The target is a DUF2282 domain-containing protein from Hyphomicrobiales.

Target sequence: MKLTIIASALLLATAAHSAQPYTLTAKESQIAELSATNYAKEKDATFVSCSNQCTRDDHHVACVIADKSGAKSEVQCSYKTPGCLTQ

Starting nanobody, numbered sequentially along the chain: QVQLQESGGGLVQPGGSLRLSCIASGRTSSIEFMGWFRQVPGKERTFVSGIMLSDGDTYYVNSVKGRFTISRDRAKNTVYLQMNSLKPEDTAVYYCAAGRDFFSPAYWGQGTQVTVSS

Predicted complex (target, then binder):
Amino acid sequence: MKLTIIASALLLATAAHSAQPYTLTAKESQIAELSATNYAKEKDATFVSCSNQCTRDDHHVACVIADKSGAKSEVQCSYKTPGCLTQ
Amino acid sequence: QVQLQESGGGLVQPGGSLRLSCIASGRTSSIEFMGWFRQVPGKERTFVSGIMLSDGDTYYVNSVKGRFTISRDRAKNTVYLQMNSLKPEDTAVYYCAAGRDFFSPAYWGQGTQVTVSS
Repeated sequence: MKLTIIASALLLATAAHSAQPYTLTAKESQIAELSATNYAKEKDATFVSCSNQCTRDDHHVACVIADKSGAKSEVQCSYKTPGCLTQ
Repeated sequence: QVQLQESGGGLVQPGGSLRLSCIASGRTSSIEFMGWFRQVPGKERTFVSGIMLSDGDTYYVNSVKGRFTISRDRAKNTVYLQMNSLKPEDTAVYYCAAGRDFFSPAYWGQGTQVTVSS
């Protein structure tokens, strides 16, 4: 019966929602990349990439910068207000 | 094509104020972002503040938040940066920038010097 299938699908959807990370919009990705690029320039480093998914509750995503030797480090950068957490 | 003209730079003492202006002309209907970057000697240009023209959302780096205010006059295709409580570390060449992209603006002004010194 179609009603039984609908009930099963709702239970599966509920479980999946508790595990899903947030995917940045195009605008949010641009802000995160601006954050990381600005941070990298202040450190005489180069922007490499940012994640387009956030599992945090502070509107930050993991971004990667590389120093002049090519050594990479991870920084948490905002997709709301341009800036990265210091570390 | 778009042309950007900055004005309003100068020499001020710490704690002083300046107001920068940027007038956009040409094919301005394709611009979705206008903002300000600054460059100190020996460093690349870094973002300071910007405004999305579609929704009016404003953005500031933390070091200027609360001291700088970006605004626009839509009728004049002009963006302003009111800079208050200026500090020596705000000394830089300030560039107006515009385009569709926050981190790779297509259009740049020639820059205006801001010097904060006692």

All structures and effects on binding described here are computational predictions, not measurements.

The first variant changes F to Y at position 102 in the binder's CDR3, where the phenylalanine rests against target I31 and L34. Predicted binding strength is lower than for the starting design, which remains the current lead. The variant cannot be placed reliably on the target, so its contacts are unknown. The added hydroxyl may be poorly suited to this hydrophobic patch.

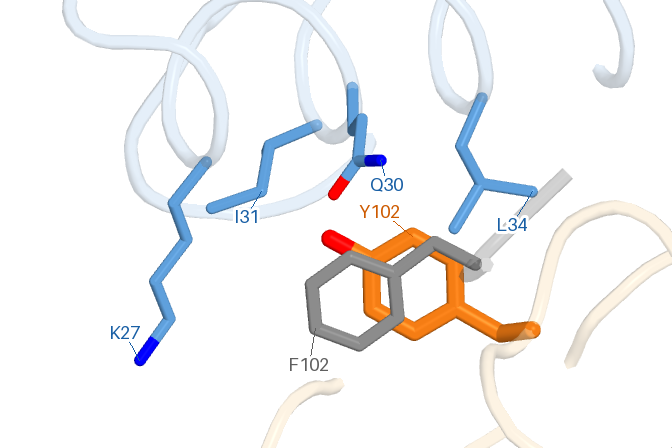
F to Y at position 102 beside target K27, Q30, I31 and L34, with the old side chain gray, the new one orange and target residues blue. The close-ups each come from a single predicted structure, whose polar contacts are dashed; some don't hold up in repeat predictions, and the text doesn't count them.

In CDR2, D to N at position 55 replaces an aspartate that forms a salt bridge with target K27. Against the target, this form is predicted to perform far worse than the current lead. Again, no dependable binding geometry emerges. Asparagine keeps the size of aspartate but lacks its charge, which suggests that the ionic pairing matters.

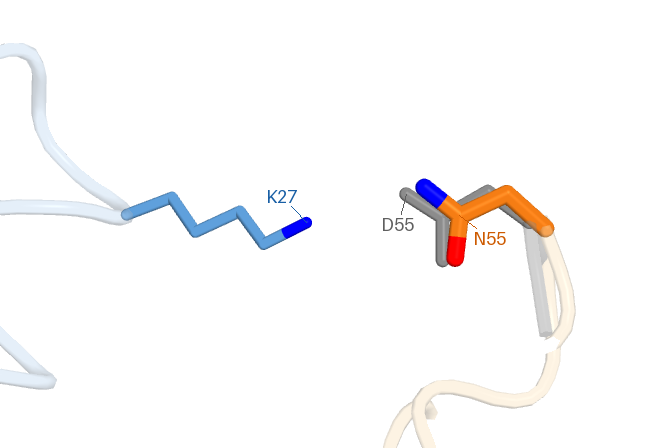
D to N at position 55 near target K27, with the variant overlaid on the earlier design's pose.

F to A at position 103 removes a CDR3 ring that lies against target Q30, E33 and L34. Owing to this substitution, the modelled complex strengthens greatly, and the variant becomes the current lead. Alanine still touches E33 and L34. Binder F37 now reaches target L34, while binder D101 sits near the like-charged target E33. Removing a bulky hydrophobic group may let the binder settle better against the target helix.

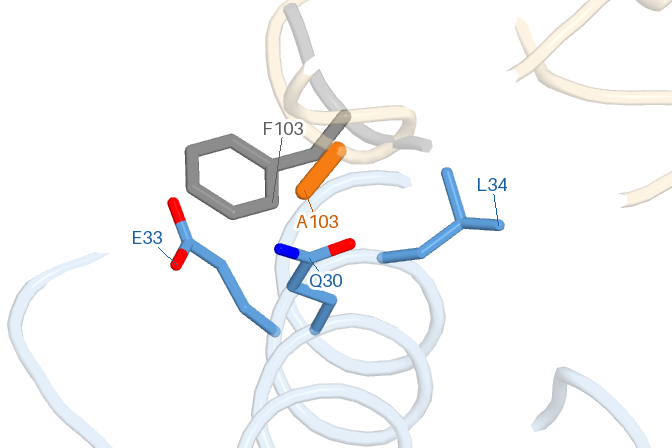
F to A at position 103, with target Q30, E33 and L34.

S to K at position 54 alters a CDR2 residue with no stable contact to the target. Computed binding strength is far lower than for the current lead. The lysine finds no partner either, and binder F37 loses touch with target L34. The contacts do not explain so large a drop, although a positive charge might disturb the neighboring aspartates that bind target K27.

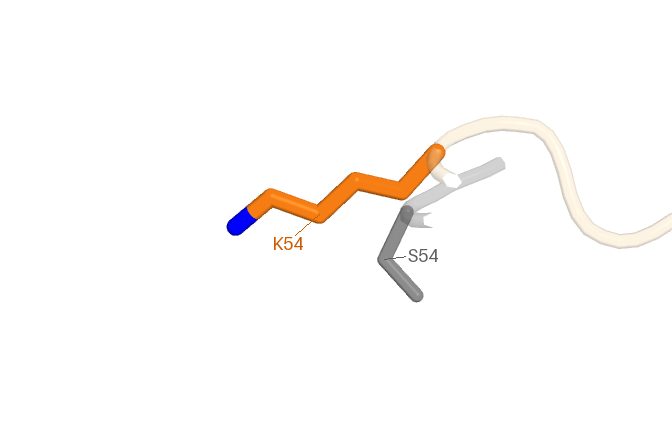
S to K at position 54, with no target residue near enough to show.

In CDR1, E to Y at position 32 replaces another residue that does not consistently touch the target. This form is expected to perform worse than the current lead. Tyrosine also stays clear of the target, so the contacts offer no explanation.

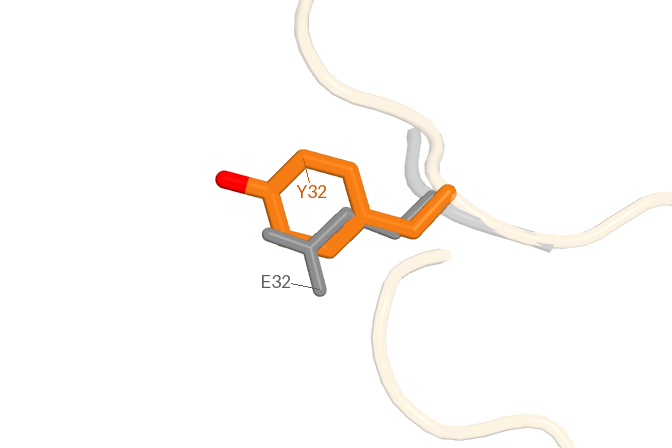
E to Y at position 32, with no target residue in drawing range.

F to W at position 102 enlarges the ring that, in the current lead, contacts target Q30, I31 and L34. With this substitution the complex is predicted to strengthen, and the variant takes over as the current lead. W102 keeps these partners and adds a backbone hydrogen bond with Q30. Binder K65 gains a hydrogen bond to target T81, binder A103 shifts from target L34 to T37, and binder F37 leaves L34. The broader indole probably covers the hydrophobic patch more fully, without the projecting hydroxyl of tyrosine.

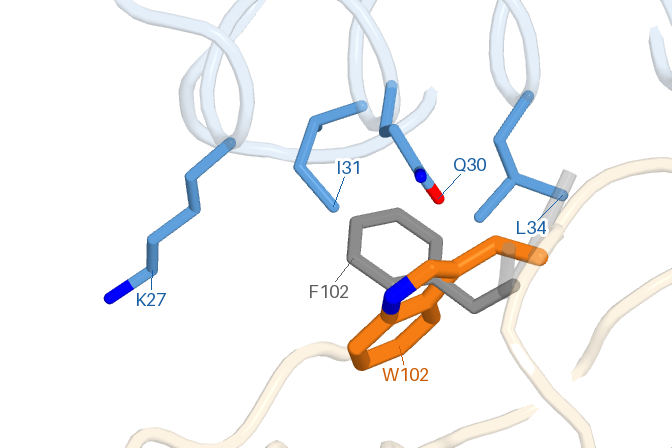
F to W at position 102, with target K27, Q30, I31 and L34.

A to D at position 106 introduces a charge at a CDR3 site with no lasting target contact. Predicted binding strength is about level with the current lead, and the substitution is not kept. The aspartate is likewise unengaged, consistent with a position outside the interface.

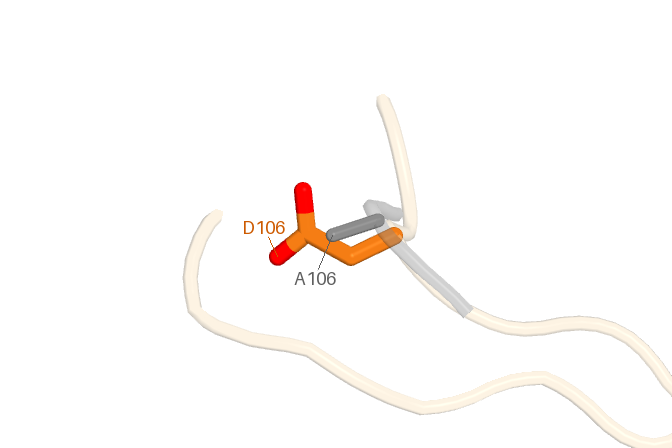
A to D at position 106, with no target residue close enough to draw.

D to E at position 55 lengthens the acidic side chain paired with target K27. In the prediction, this form performs far worse than the current lead. Glutamate fails to hold the salt bridge. Binder Y59 also stops packing against K27, and the links from binder K65 to target T81 and binder A103 to target T37 disappear. Taken with the asparagine variant, this suggests that the site needs both the charge and the short reach of aspartate.

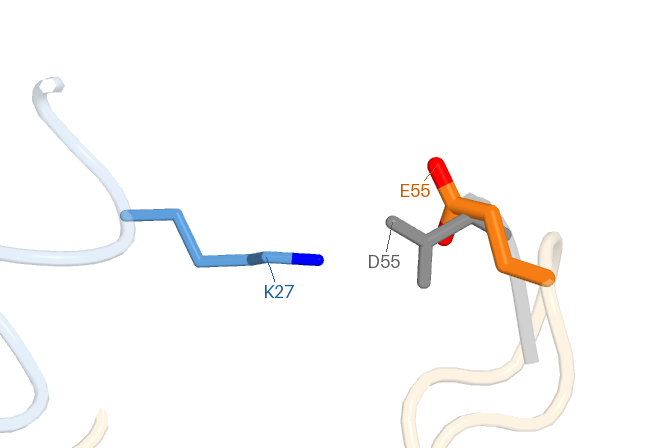
D to E at position 55, with target K27.

D to Y at position 57 replaces the other CDR2 aspartate, which lies against target K27 and forms a salt bridge with it. Owing to the substitution, the modelled complex weakens. Tyrosine makes no persistent contact, binder K65 trades its hydrogen bond to target T81 for simple packing, and binder A103 leaves target T37. Loss of the charge pair is the likely cause.

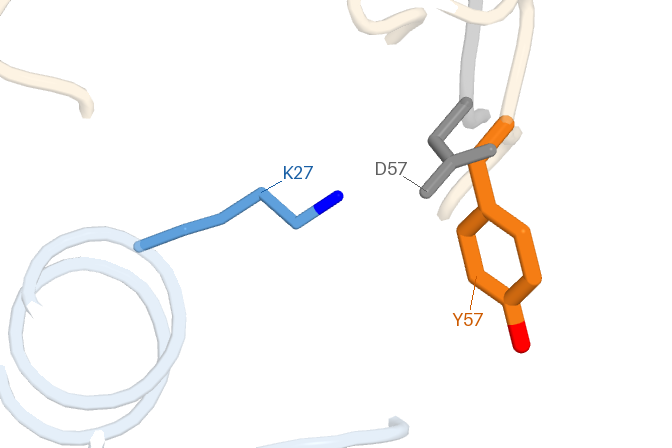
D to Y at position 57, with target K27.

Y to M at position 59 removes a CDR2 tyrosine that hydrogen-bonds to target K27 and packs against K27, I31 and P82. Binding strength is computed to be far lower than for the current lead. Methionine retains I31 and P82 but not K27. The salt bridge from binder D55 is also lost, binder W102 separates from I31, and binder A103 moves from target T37 to L34. The tyrosine seems to help position K27, which a flexible chain without a hydroxyl may be unable to do.

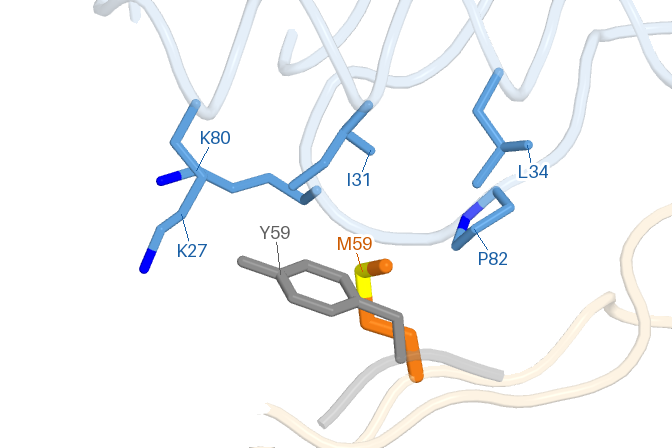
Y to M at position 59, with target K27, I31, L34, K80 and P82.

D to W at position 57 puts a larger aromatic in place of the aspartate paired with target K27. Against the target, this form is predicted to do far worse than the current lead. Tryptophan only grazes K27, while binder K65 loses its hydrogen bond to target T81 and binder A103 its contact with T37. As with tyrosine, aromatic surface appears to be a poor exchange for the salt bridge.

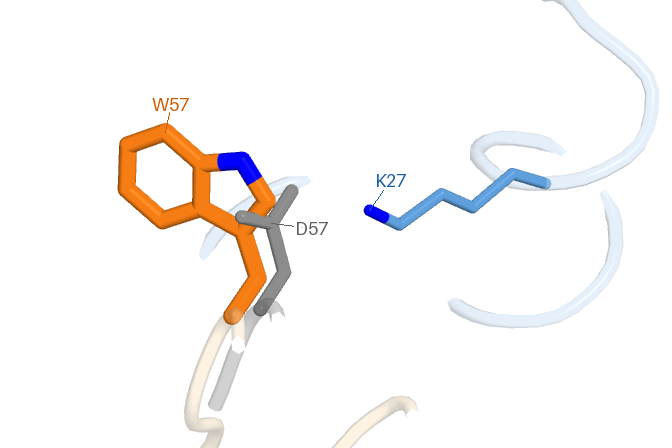
D to W at position 57, with target K27.

R to W at position 100 changes a CDR3 residue that makes a backbone hydrogen bond with target Q30. The modelled complex stays about as stable as before, and the current lead is unchanged. Tryptophan preserves the bond and adds nothing new, presumably because this position binds through its main chain.

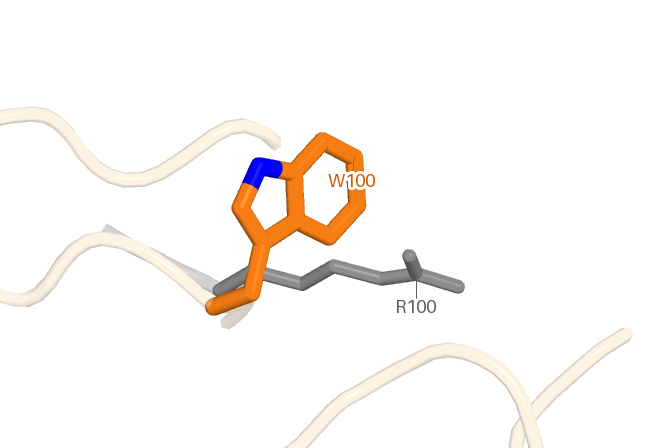
R to W at position 100, with no target residue near enough to display.

D to K at position 101 reverses the charge of a CDR3 residue lying close to target E33. Predicted binding strength is higher than for the current lead, and the substitution is carried forward. The lysine merely brushes target Q30, and binder Y59 no longer packs against K27, though their hydrogen bond remains. With no new salt bridge, the gain probably comes from relieving repulsion with E33.

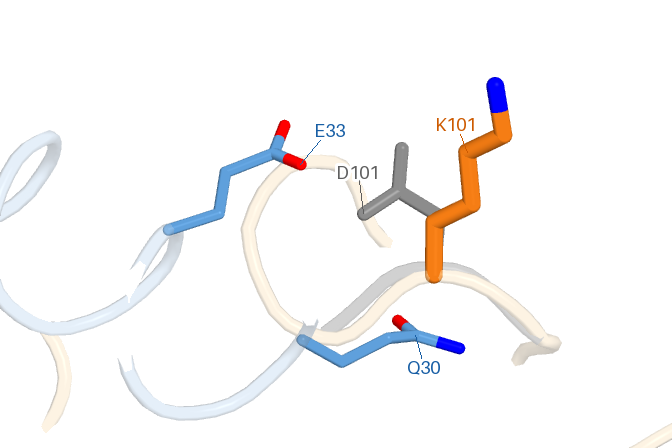
D to K at position 101, with target Q30 and E33.

Y to D at position 59 substitutes a short acid for the ring that hydrogen-bonds to target K27 and touches I31 and P82. This form is expected to perform far worse than the current lead. Its placement on the target is too uncertain to assign contacts. Despite the nearby lysine, aspartate is plausibly too short to replace the tyrosine and too polar to sit against I31 and P82.

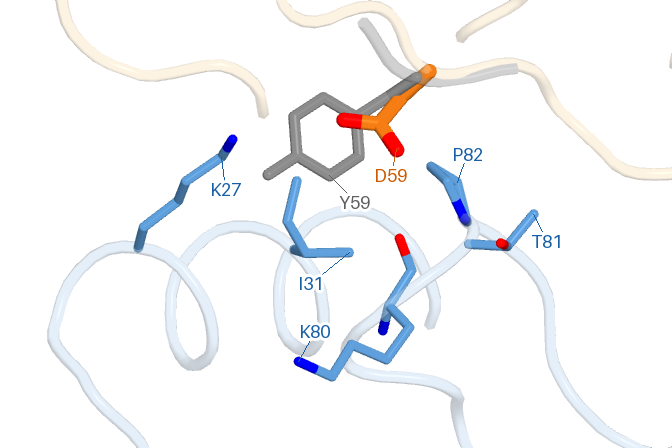
Y to D at position 59, with target K27, I31, K80, T81 and P82.

A to R at position 103 places a long, basic side chain where alanine contacts target E33 and T37. The complex is predicted to hold about as well as before, so alanine is retained. Arginine keeps both contacts, reaches the target's F47 and forms a salt bridge with E33. These gains may only offset the cost of accommodating a large, flexible residue.

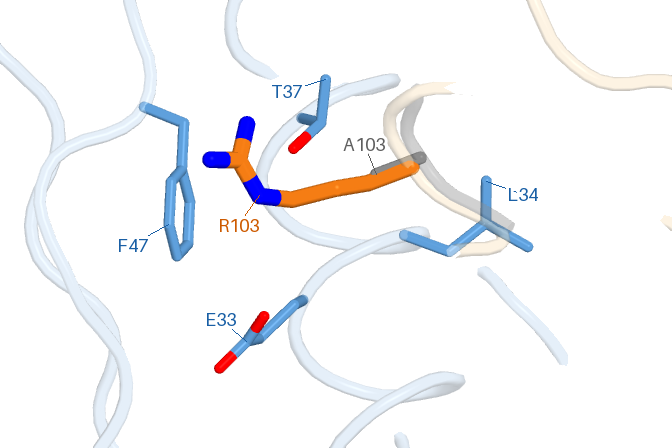
A to R at position 103, with target E33, L34, T37 and F47.

Y to G at position 59 deletes the side chain that engages target K27, I31 and P82. Computed binding strength is far lower than for the current lead. Glycine has no stable contact, and the interface rearranges. Binder D57 packs against K27, binder T58 makes a backbone hydrogen bond with it, and binder E44 swaps packing on target K41 for a salt bridge. The framework salt bridge from binder K43 to target D44 and the backbone bond from binder R45 to K41 both break. The new contacts apparently cannot replace the anchoring by tyrosine.

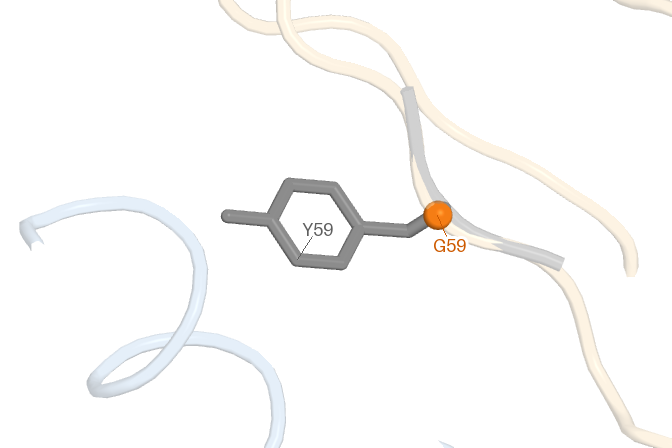
Y to G at position 59, with the old binder overlaid on the new pose and no target residue close enough to draw.

W to F at position 102 restores the original ring where tryptophan contacts target Q30, I31 and L34. This form is predicted to perform worse than the current lead. Phenylalanine keeps the same partners, including the backbone hydrogen bond with Q30, and binder K65 gains packing against target T81. Tryptophan's advantage therefore seems to lie in its larger surface rather than in that bond.

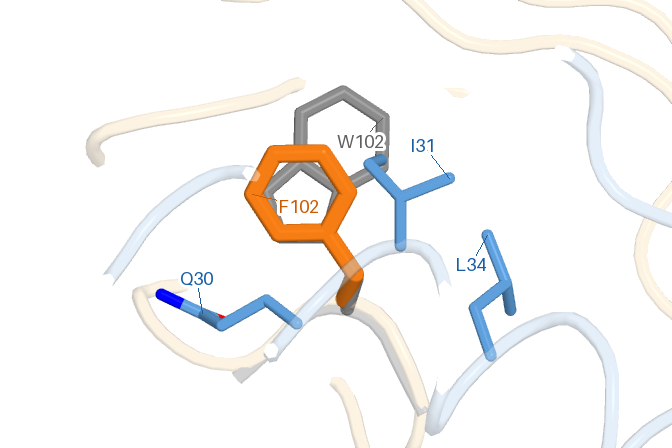
W to F at position 102, with target Q30, I31 and L34.

A to L at position 103 puts a branched hydrophobic residue in place of the alanine touching target E33 and T37. Owing to this substitution, the modelled complex weakens sharply. Leucine keeps those contacts and adds target L34, so lost contacts are not the explanation. Like the original phenylalanine, it may crowd the helix and shield E33 with nonpolar bulk, whereas arginine can bend aside and pair with the charge.

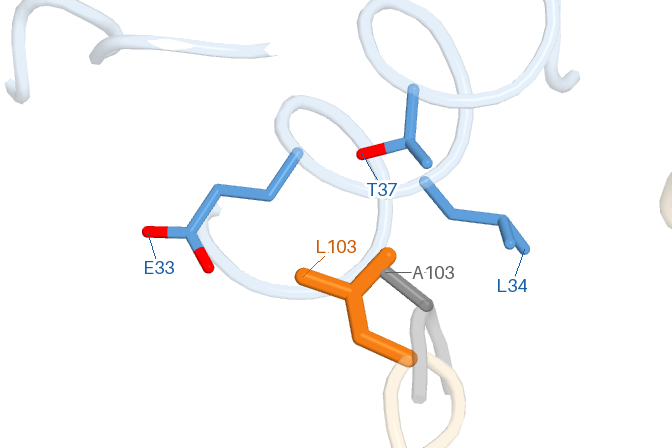
A to L at position 103, with target E33, L34 and T37.

The best design overall carries D to K at position 101, F to W at position 102 and F to A at position 103. Its interface is modelled with confidence, and it is predicted to bind far better than the starting nanobody.

Final sequence: QVQLQESGGGLVQPGGSLRLSCIASGRTSSIEFMGWFRQVPGKERTFVSGIMLSDGDTYYVNSVKGRFTISRDRAKNTVYLQMNSLKPEDTAVYYCAAGRKWASPAYWGQGTQVTVSS

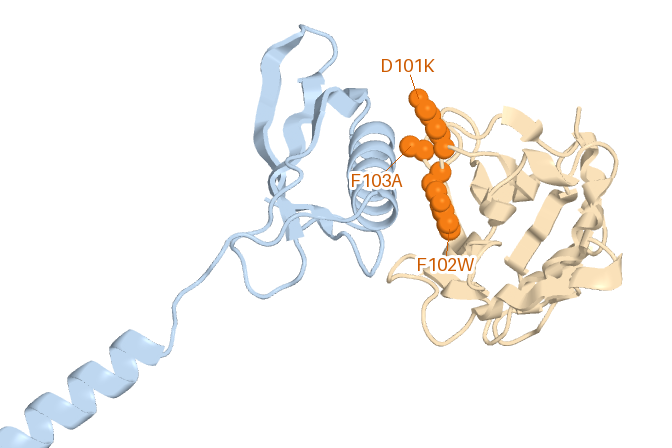
The final complex, with the target pale blue, the binder pale orange and the side chains that differ from the start as orange spheres.

The predictions favor a binder that surrounds target K27 with aspartates at positions 55 and 57 and a tyrosine at 59, whose ring also covers target I31 and P82. Every substitution tried at these positions lowers predicted binding, even the conservative ones. Along the target helix, they favor tryptophan at 102 over Q30, I31 and L34, alanine at 103 against E33 and T37, and lysine rather than aspartate at 101, near E33. Arginine is tolerated at 103, while the side chains at 100 and 106 seem to matter little. Binder framework residues 43 to 47 support the interface through target L34, N38, K41, D44 and P82, although they were not varied. The modelled outcomes argue against bulky hydrophobic residues at 103, tyrosine at 102, and lysine at 54 or tyrosine at 32, even though these last positions make no stable contact with the target.